An arginine set in a strand, with both its backbone and its side chain available to a partner, was the most distinctive residue of the site on the target, a putative ATP-dependent zinc protease domain-containing protein from Alteromonadales. Every structure and every effect on binding described here was computed, and none was measured.

Target sequence: MLKLNPIFAGLTMMVLGGLAQASETSTVGALEMIQVEEAQLEFLTRIDTGAASTSIHAINLRLESGDEIIDQDGMSEAELQDKVKPEMESHIGQKLVFSTENEKGVETEVKAVISDVIGVRNSQGKEYRYKVKLDLRWQDDHKEVAVNLRDRSKMEYKLLIGRDWLEGDYLVDVERNKDLD

Starting sequence of the 68-residue minibinder: MHISYTFDAGGRVLQVYVYDDDDNESAIYWEEPAVSAEVEDDRAVVRYDGYVIVYDKYANELSREEVV

A model of the two together, with the target as the first chain:
């Protein structure tokens, strides 16, 4: 409990730099109900000032064109860098289709424009992932952001909002809605 | 615990996530791009230019020290 103050203070130092650039901002809580417009589905969403990027649960990815997405399993770092990354980058601007679900298990299929390809390194190695443009709505406010696609099947929150969505537009009150879950 | 991170074209670490044994995700507060991130002794060790920050599996900063 008390260690949240150091985390909040550290986030405040980073957020204060960004917030000092904006004089009028709305305030969101630690948890909020967010509608993903492309999904027409609401998510109980963790607002995480410690995260630079927003991410959403996504599985069963396919290109709307029908072109194949390279299976990265078992590839060397050289193959990932020289083959996978450029191929995935060639898909920027195309529509990606994926399945998602909210925390209540309501499932839907989403179509969204691929906006970026990012590298991720974890305990199992290196891989590349798509980011897609999604319009995220809180109450009457909405903002488009490039959202990192991840398999969050086992995560409590299927949508996590990071600083990319917050900066310039929102302050975070860590006490608000902390018990909404 | 394990970690995941994103990286830029130059190989610098952009965002680090830590996962506990139940795969609950916590994000490490991003101050600047890092040189590396790895797991050592069940801790996330994030190395920056000239210093190292160690985090637990809930992304709490445990230590920060200058290194060569």
């Amino acid at each position: 409990m008390l260690k949240l103050n150091p985390i909040f203070a550290g986030l405040t130092m980073m957020v204060l730099g960004g917030l000092a650039q904006a004089s009028e901002t709305s305030t969101v809580g630690a948890l909020e109900m967010i509608q993903v417009e492309e999904a027409q589905l609401e998510f109980l969403t963790r607002i995480d000032t410690g995260a630079a990027s927003t991410s959403i649960h996504a599985i069963n990815l396919r290109l709307e064109s029908g072109d194949e997405i390279i299976d990265q399993d078992g590839m060397s770092e050289a193959e990932l860098q020289d083959k996978v990354k450029p191929e995935m980058e060639s898909h920027i601007g195309q529509k990606l289709v994926f399945s998602t679900e909210n925390e209540k298990g309501v499932e839907t299929e989403v179509k969204a424009v691929i906006s970026d390809v990012i590298g991720v390194r974890n305990s199992q190695g290196k891989e590349y992932r798509y980011k897609v443009k999604l319009d995220l709505r809180w109450q009457d406010d909405h903002k488009e952001v490039a959202v990192n696609l991840r398999d969050r099947s086992k995560m409590e929150y299927k949508l996590l909002i990071g600083r990319d969505w917050l900066e310039g537009d929102y302050l975070v009150d860590v006490e608000r809605n902390k018990d909404l879950d | 615990m394990h970690i995941s991170y994103t990286f830029d074209a130059g190989g610098r670490v952009l965002q680090v996530y830590v996962y506990d044994d139940d795969d609950n995700e916590s994000a490490i507060y991003w101050e600047e791009p890092a040189v590396s991130a790895e797991v050592e002794d069940d801790r996330a060790v994030v190395r920056y230019d000239g210093y190292v920050i160690v985090y637990d599996k809930y992304a709490n900063e445990l230590s920060r020290e200058e290194v060569v």

In the starting model, binder Tyr5 and Phe7, on the first strand, formed backbone hydrogen bonds with that arginine, target Arg121, and with target Gly119, respectively. The second and third strands met the target's Gly50 to Ala52 loop and its Arg150, Arg152 and Met155. Each trial made one substitution in the binder and was compared with the reference, meaning the best design up to that point.

The first trial, Phe7Pro, replaced a residue that bonded to the backbone of target Gly119 and lay against Gly119, Val120, Arg121, Lys126 and Tyr128. The variant ranked worse and could not be placed with confidence. Proline has no amide hydrogen, so it probably disturbed the backbone pairing as well as removing the aromatic ring.

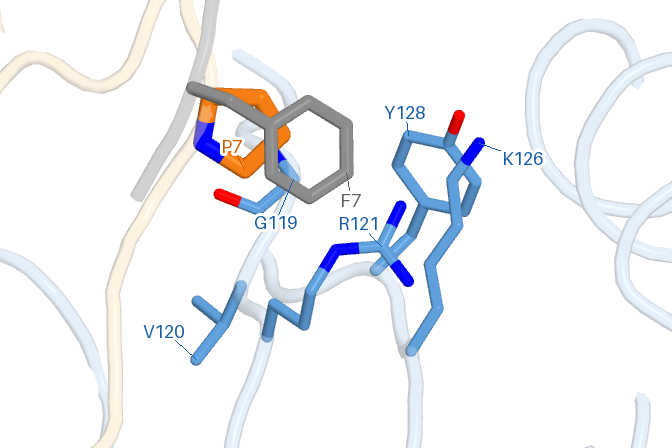
Phe7Pro laid onto the reference pose, with the old side chain in gray, the new one in orange, and target Gly119, Val120, Arg121, Lys126 and Tyr128 in blue. These views use one predicted model apiece and draw its polar contacts as dashes; the description keeps to bonds found in a majority of the models.

Ile3Tyr altered a first-strand residue that only grazed target Arg121, Asn122 and Ser123. It was predicted to be very harmful. No reliable pose emerged, so the contacts offered no explanation, although the ring may have been hard to accommodate beside the paired strands.

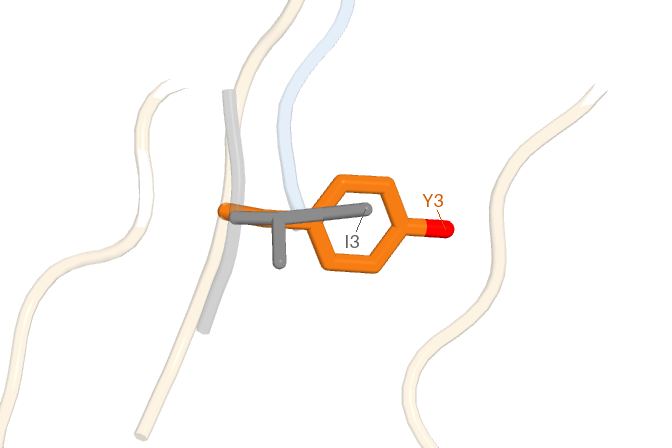
Ile3Tyr laid onto the reference pose, with no target residue close enough to be drawn.

Ser4Gln lengthened a side chain on the same strand that rested against target Asn122. The ranking was essentially unchanged, and the reference was retained. The glutamine contacted target Val120 and Asn122 and hydrogen-bonded to Asn122 and Arg129, while binder Trp30 lost contact with target Ala52. Additional neutral contacts apparently brought little net benefit.

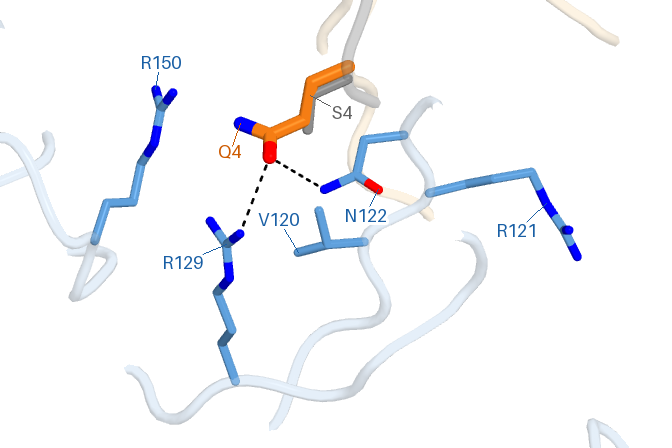
Ser4Gln with target Val120, Arg121, Asn122, Arg129 and Arg150.

In the second strand, Leu14Gly removed a side chain that had no consistent contact with the target. This design underperformed in silico, and its binding mode was uncertain. Glycine is a poor strand former and may have destabilized the sheet that presented the interface residues.

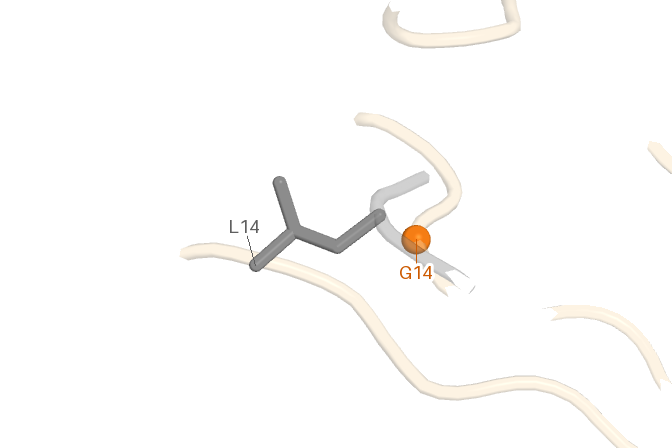
Leu14Gly, with no target residue near enough to be shown.

Ser4Glu put an acid in place of the serine beside target Asn122. The variant ranked far higher and became the reference. The glutamate touched target Val120 and Asn122, hydrogen-bonded to Asn122, and formed salt bridges with Arg129 and Arg150, although binder Phe7 lost contact with target Tyr128. Since the similarly shaped glutamine had made little difference, the gain most likely came from the negative charge.

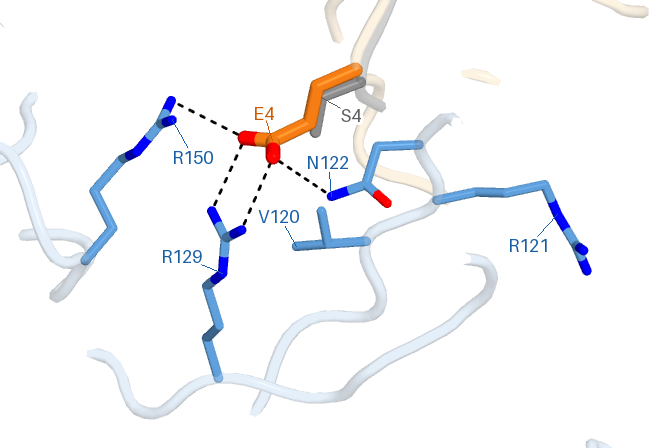
Ser4Glu with target Val120, Arg121, Asn122, Arg129 and Arg150.

Thr6Lys exchanged a first-strand threonine that leaned on target Ile118. The result was expected to be a much weaker binder, and no dependable complex was obtained. A cationic side chain may have been unwelcome at this part of a basic site.

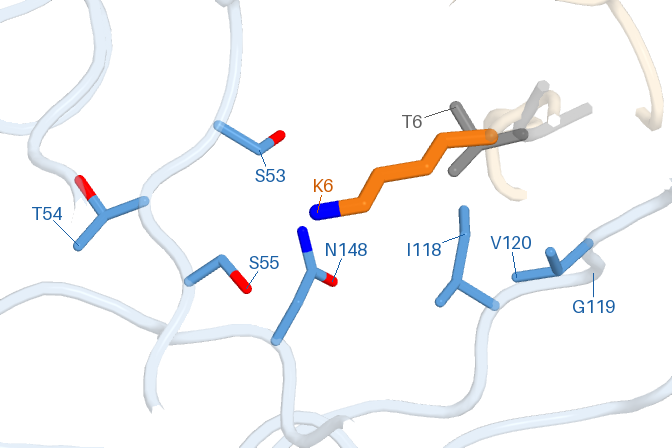
Thr6Lys laid onto the reference pose, with target Ser53, Ile118, Gly119, Val120 and Asn148.

Thr6Glu placed the opposite charge at the same position beside target Ile118. It was predicted to be harmless, but offered no advantage and was not kept. The glutamate preserved the Ile118 contact and added a hydrogen bond to target Asn148. A longer side chain was therefore tolerated, pointing to charge as the likelier problem with lysine.

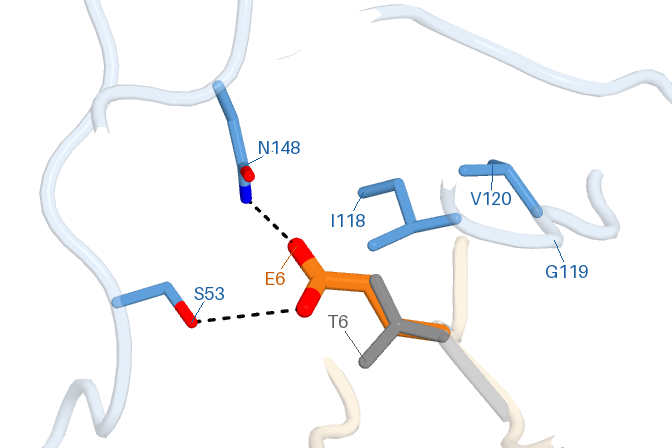
Thr6Glu with target Ser53, Ile118, Gly119, Val120 and Asn148.

Ala9Asp changed a loop residue that had no stable partner on the target. It outperformed the reference in silico and was carried forward. The aspartate formed a salt bridge with Lys85, in a target helix, while also approaching the like charge of target Glu89. The attraction presumably outweighed the repulsion.

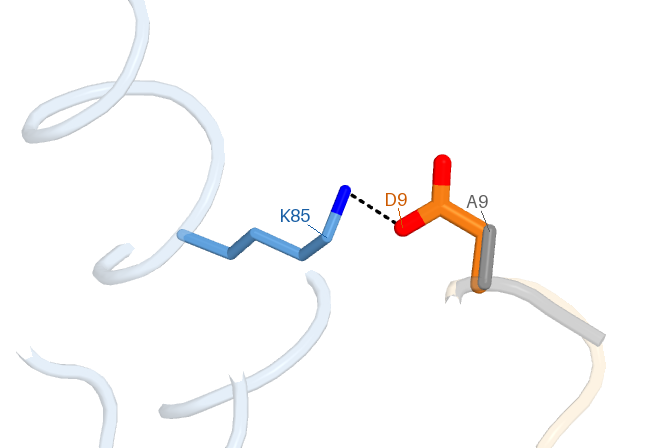
Ala9Asp with target Lys85.

Glu4Gln neutralized the side chain that formed salt bridges with target Arg129 and Arg150 and hydrogen-bonded to Asn122. The design ranked lower. Glutamine still lay against target Val120 and Asn122 and hydrogen-bonded to Arg129, but the salt bridges and the bond to Asn122 were gone. With size nearly constant, charge again seemed decisive.

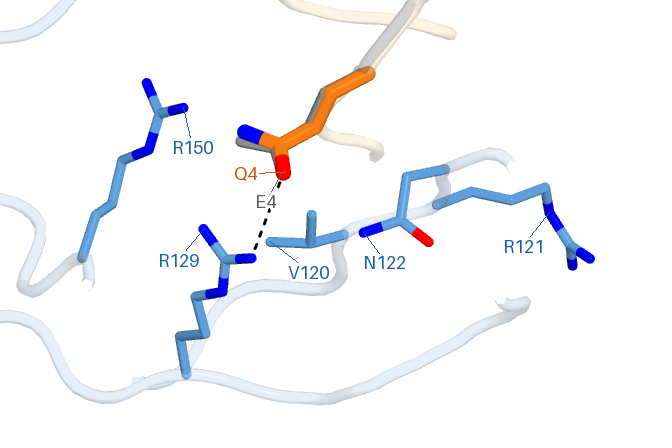
Glu4Gln with target Val120, Arg121, Asn122, Arg129 and Arg150.

Phe7Asn introduced a small polar residue where phenylalanine paired with target Gly119 and covered Val120 and Lys126. It ranked far worse. The binder adopted a different pose, in which the asparagine merely brushed target Glu156. Because asparagine can still make backbone hydrogen bonds, the shift suggested that the ring itself helped hold the strand in place.

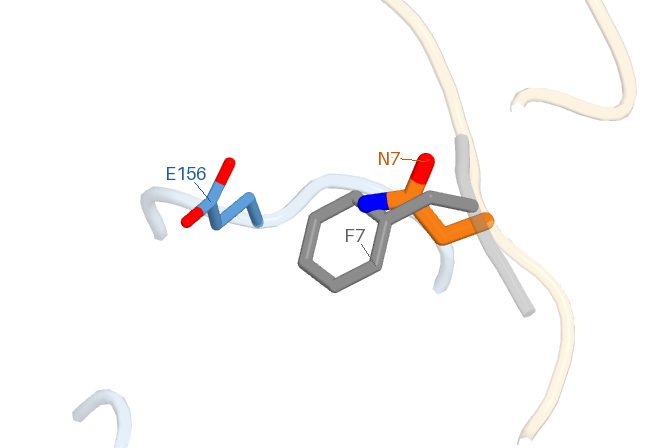
Phe7Asn with target Glu156, the old binder laid onto the new pose.

Tyr5Val replaced a residue that engaged target Arg121 through backbone pairing, a further hydrogen bond and packing. The variant ranked much lower. Valine kept only the backbone pairing; elsewhere, binder Phe7 lost contact with target Lys126, and binder Gln15 gained a hydrogen bond to the backbone of target Gly50. Valine was probably too short to lie along the arginine.

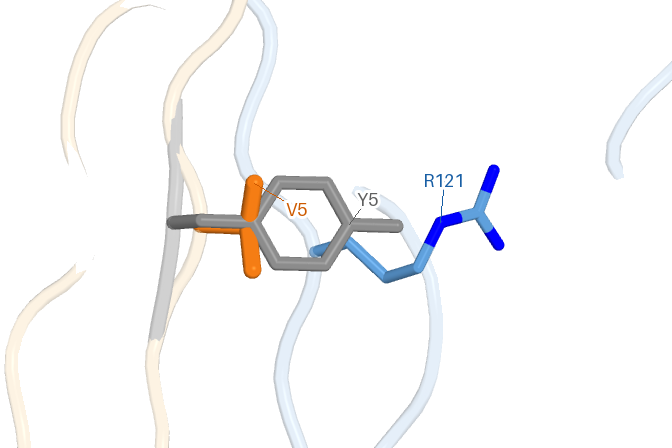
Tyr5Val with target Arg121.

On the third strand, Glu25Gln neutralized a residue that formed salt bridges with target Arg150 and Arg152 and a backbone hydrogen bond to target Arg46. The variant was expected to be a weaker binder. The Arg46 bond survived, but the salt bridges disappeared, as did the contact between binder Thr6 and target Ile118. As at position 4, an amide appeared unable to replace a carboxylate facing arginines.

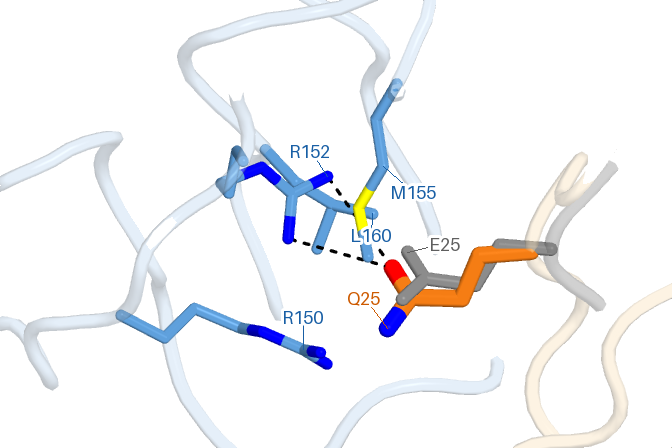
Glu25Gln with target Arg150, Arg152, Met155 and Leu160.

Tyr5Glu substituted an acid for the tyrosine that lay along target Arg121. It underperformed in silico, even though the glutamate retained the backbone pairing, stayed against Arg121 and formed a salt bridge with it. Together with the valine result, this suggested that side-chain contact mattered here, and that a broad aromatic face served better than an opposite charge.

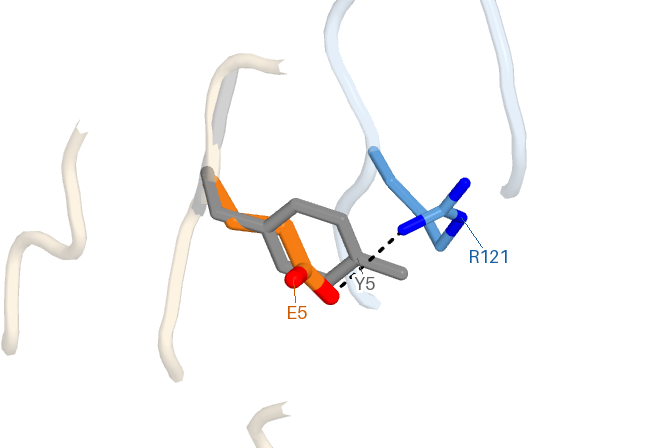
Tyr5Glu with target Arg121.

Phe7Trp enlarged the residue that paired with target Gly119 and rested on Val120 and Lys126. It was predicted to be strongly harmful. Tryptophan touched those residues and target Arg121, but the backbone bond to Gly119 was lost. Binder Thr6 also left target Ile118, while binder Gln15 gained a hydrogen bond to the backbone of target Gly50. The bulkier ring may have fitted poorly.

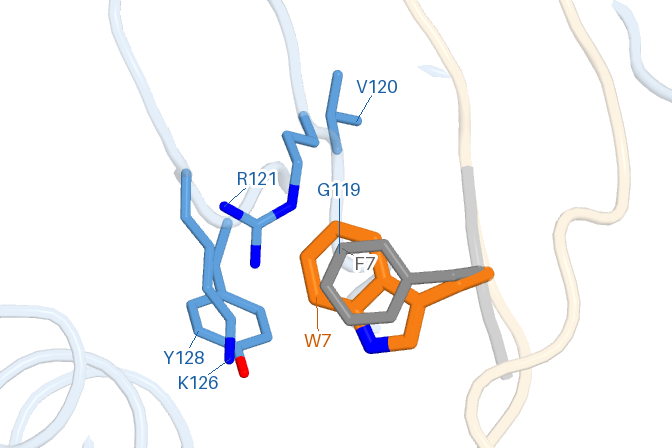
Phe7Trp with target Gly119, Val120, Arg121, Lys126 and Tyr128, the old binder laid onto the new pose.

Asp23Lys reversed the charge of a third-strand residue in glancing contact with target Lys154 and Met155. The design ranked about level with the reference and was not adopted. The lysine skimmed the same residues and target Glu156, so the position was probably too peripheral for its charge to matter.

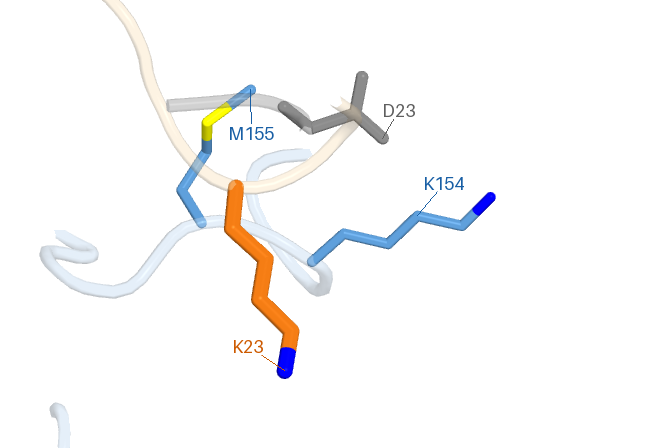
Asp23Lys with target Lys154 and Met155.

Trp30Gln replaced a loop residue that, in this reference, only lightly met target Arg163. It ranked better and became the reference. The backbone of the glutamine formed a hydrogen bond to Arg163, perhaps because the smaller, polar side chain let the loop settle closer.

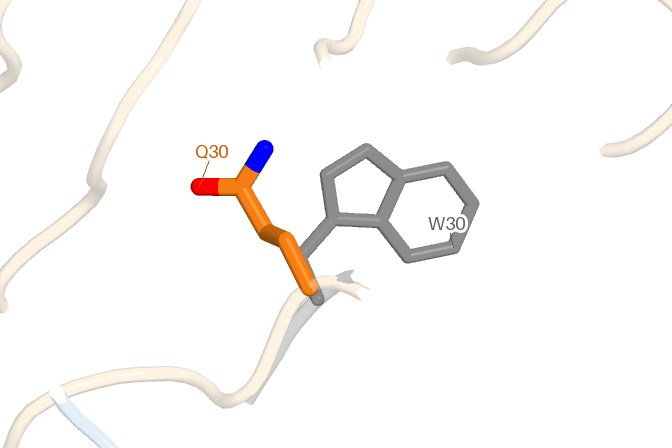
Trp30Gln, with no target residue close enough to be drawn.

Phe7Trp was then made in the new reference, where phenylalanine paired with target Gly119 and contacted Val120, Arg121 and Lys126. It underperformed in silico by a wide margin. This time tryptophan kept the backbone bond and the packing, and also reached target Tyr128. The contacts did not explain the result, and the bond lost in the earlier tryptophan trial was unlikely to have been the whole cause.

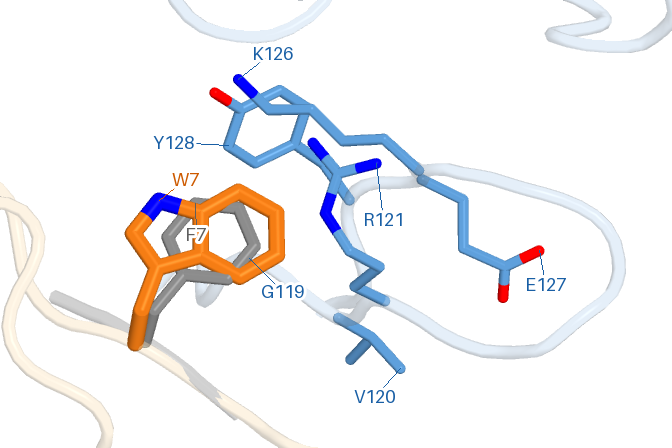
Phe7Trp with target Gly119, Val120, Arg121, Lys126, Glu127 and Tyr128.

Glu4Arg reversed the charge that paired with target Arg129 and Arg150. The variant ranked far lower. The arginine lay against target Val120, Asn122 and Arg150, bringing its positive charge close to Arg129 and Arg150. Binder Phe7, Leu14 and Glu25 gained contacts with target Tyr128, Ile118 and Met155, respectively, while binder Tyr19 lost its contact with target Met155. Repulsion in place of salt bridges probably dominated.

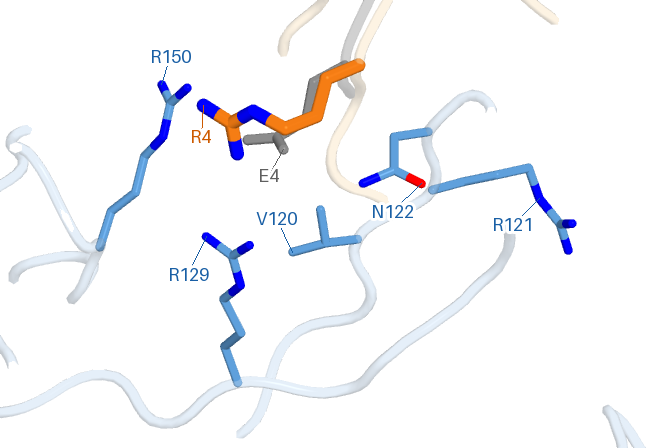
Glu4Arg with target Val120, Arg121, Asn122, Arg129 and Arg150.

The best design overall carried Ser4Glu+Ala9Asp+Trp30Gln. It ranked far better than the start, and its interface was predicted with confidence.

Final sequence: MHIEYTFDDGGRVLQVYVYDDDDNESAIYQEEPAVSAEVEDDRAVVRYDGYVIVYDKYANELSREEVV

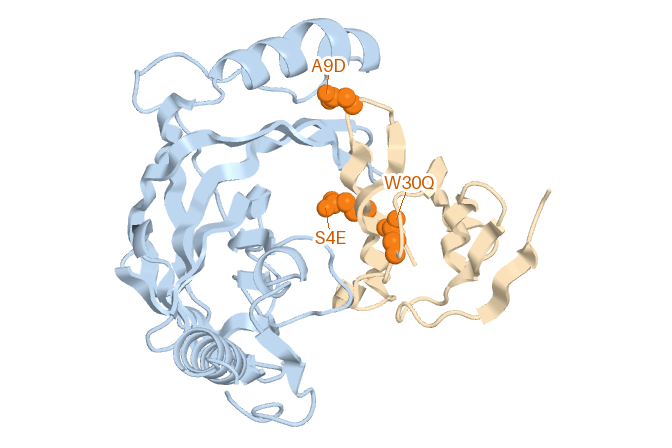
The final complex, with the target in pale blue, the binder in pale orange, and side chains that differ from the start as orange spheres.

The predictions favored a binder strand paired with target Gly119 and Arg121, bearing tyrosine at position 5 and phenylalanine at 7. They also favored acids that met basic partners directly: binder Glu4 with target Arg129 and Arg150, binder Glu25 with target Arg150 and Arg152, and binder Asp9 with target Lys85. Glutamine was preferred to tryptophan at 30, and threonine or glutamate served at 6. Binder Gln15, Tyr19, Ala27 and Tyr29 completed the interface but were not varied. The predictions disfavored positive charge at 4 or 6, neutralizing 4 or 25, and every tested replacement at 5 and 7, as well as tyrosine at 3 and glycine at 14, where the original residues had little or no contact with the target.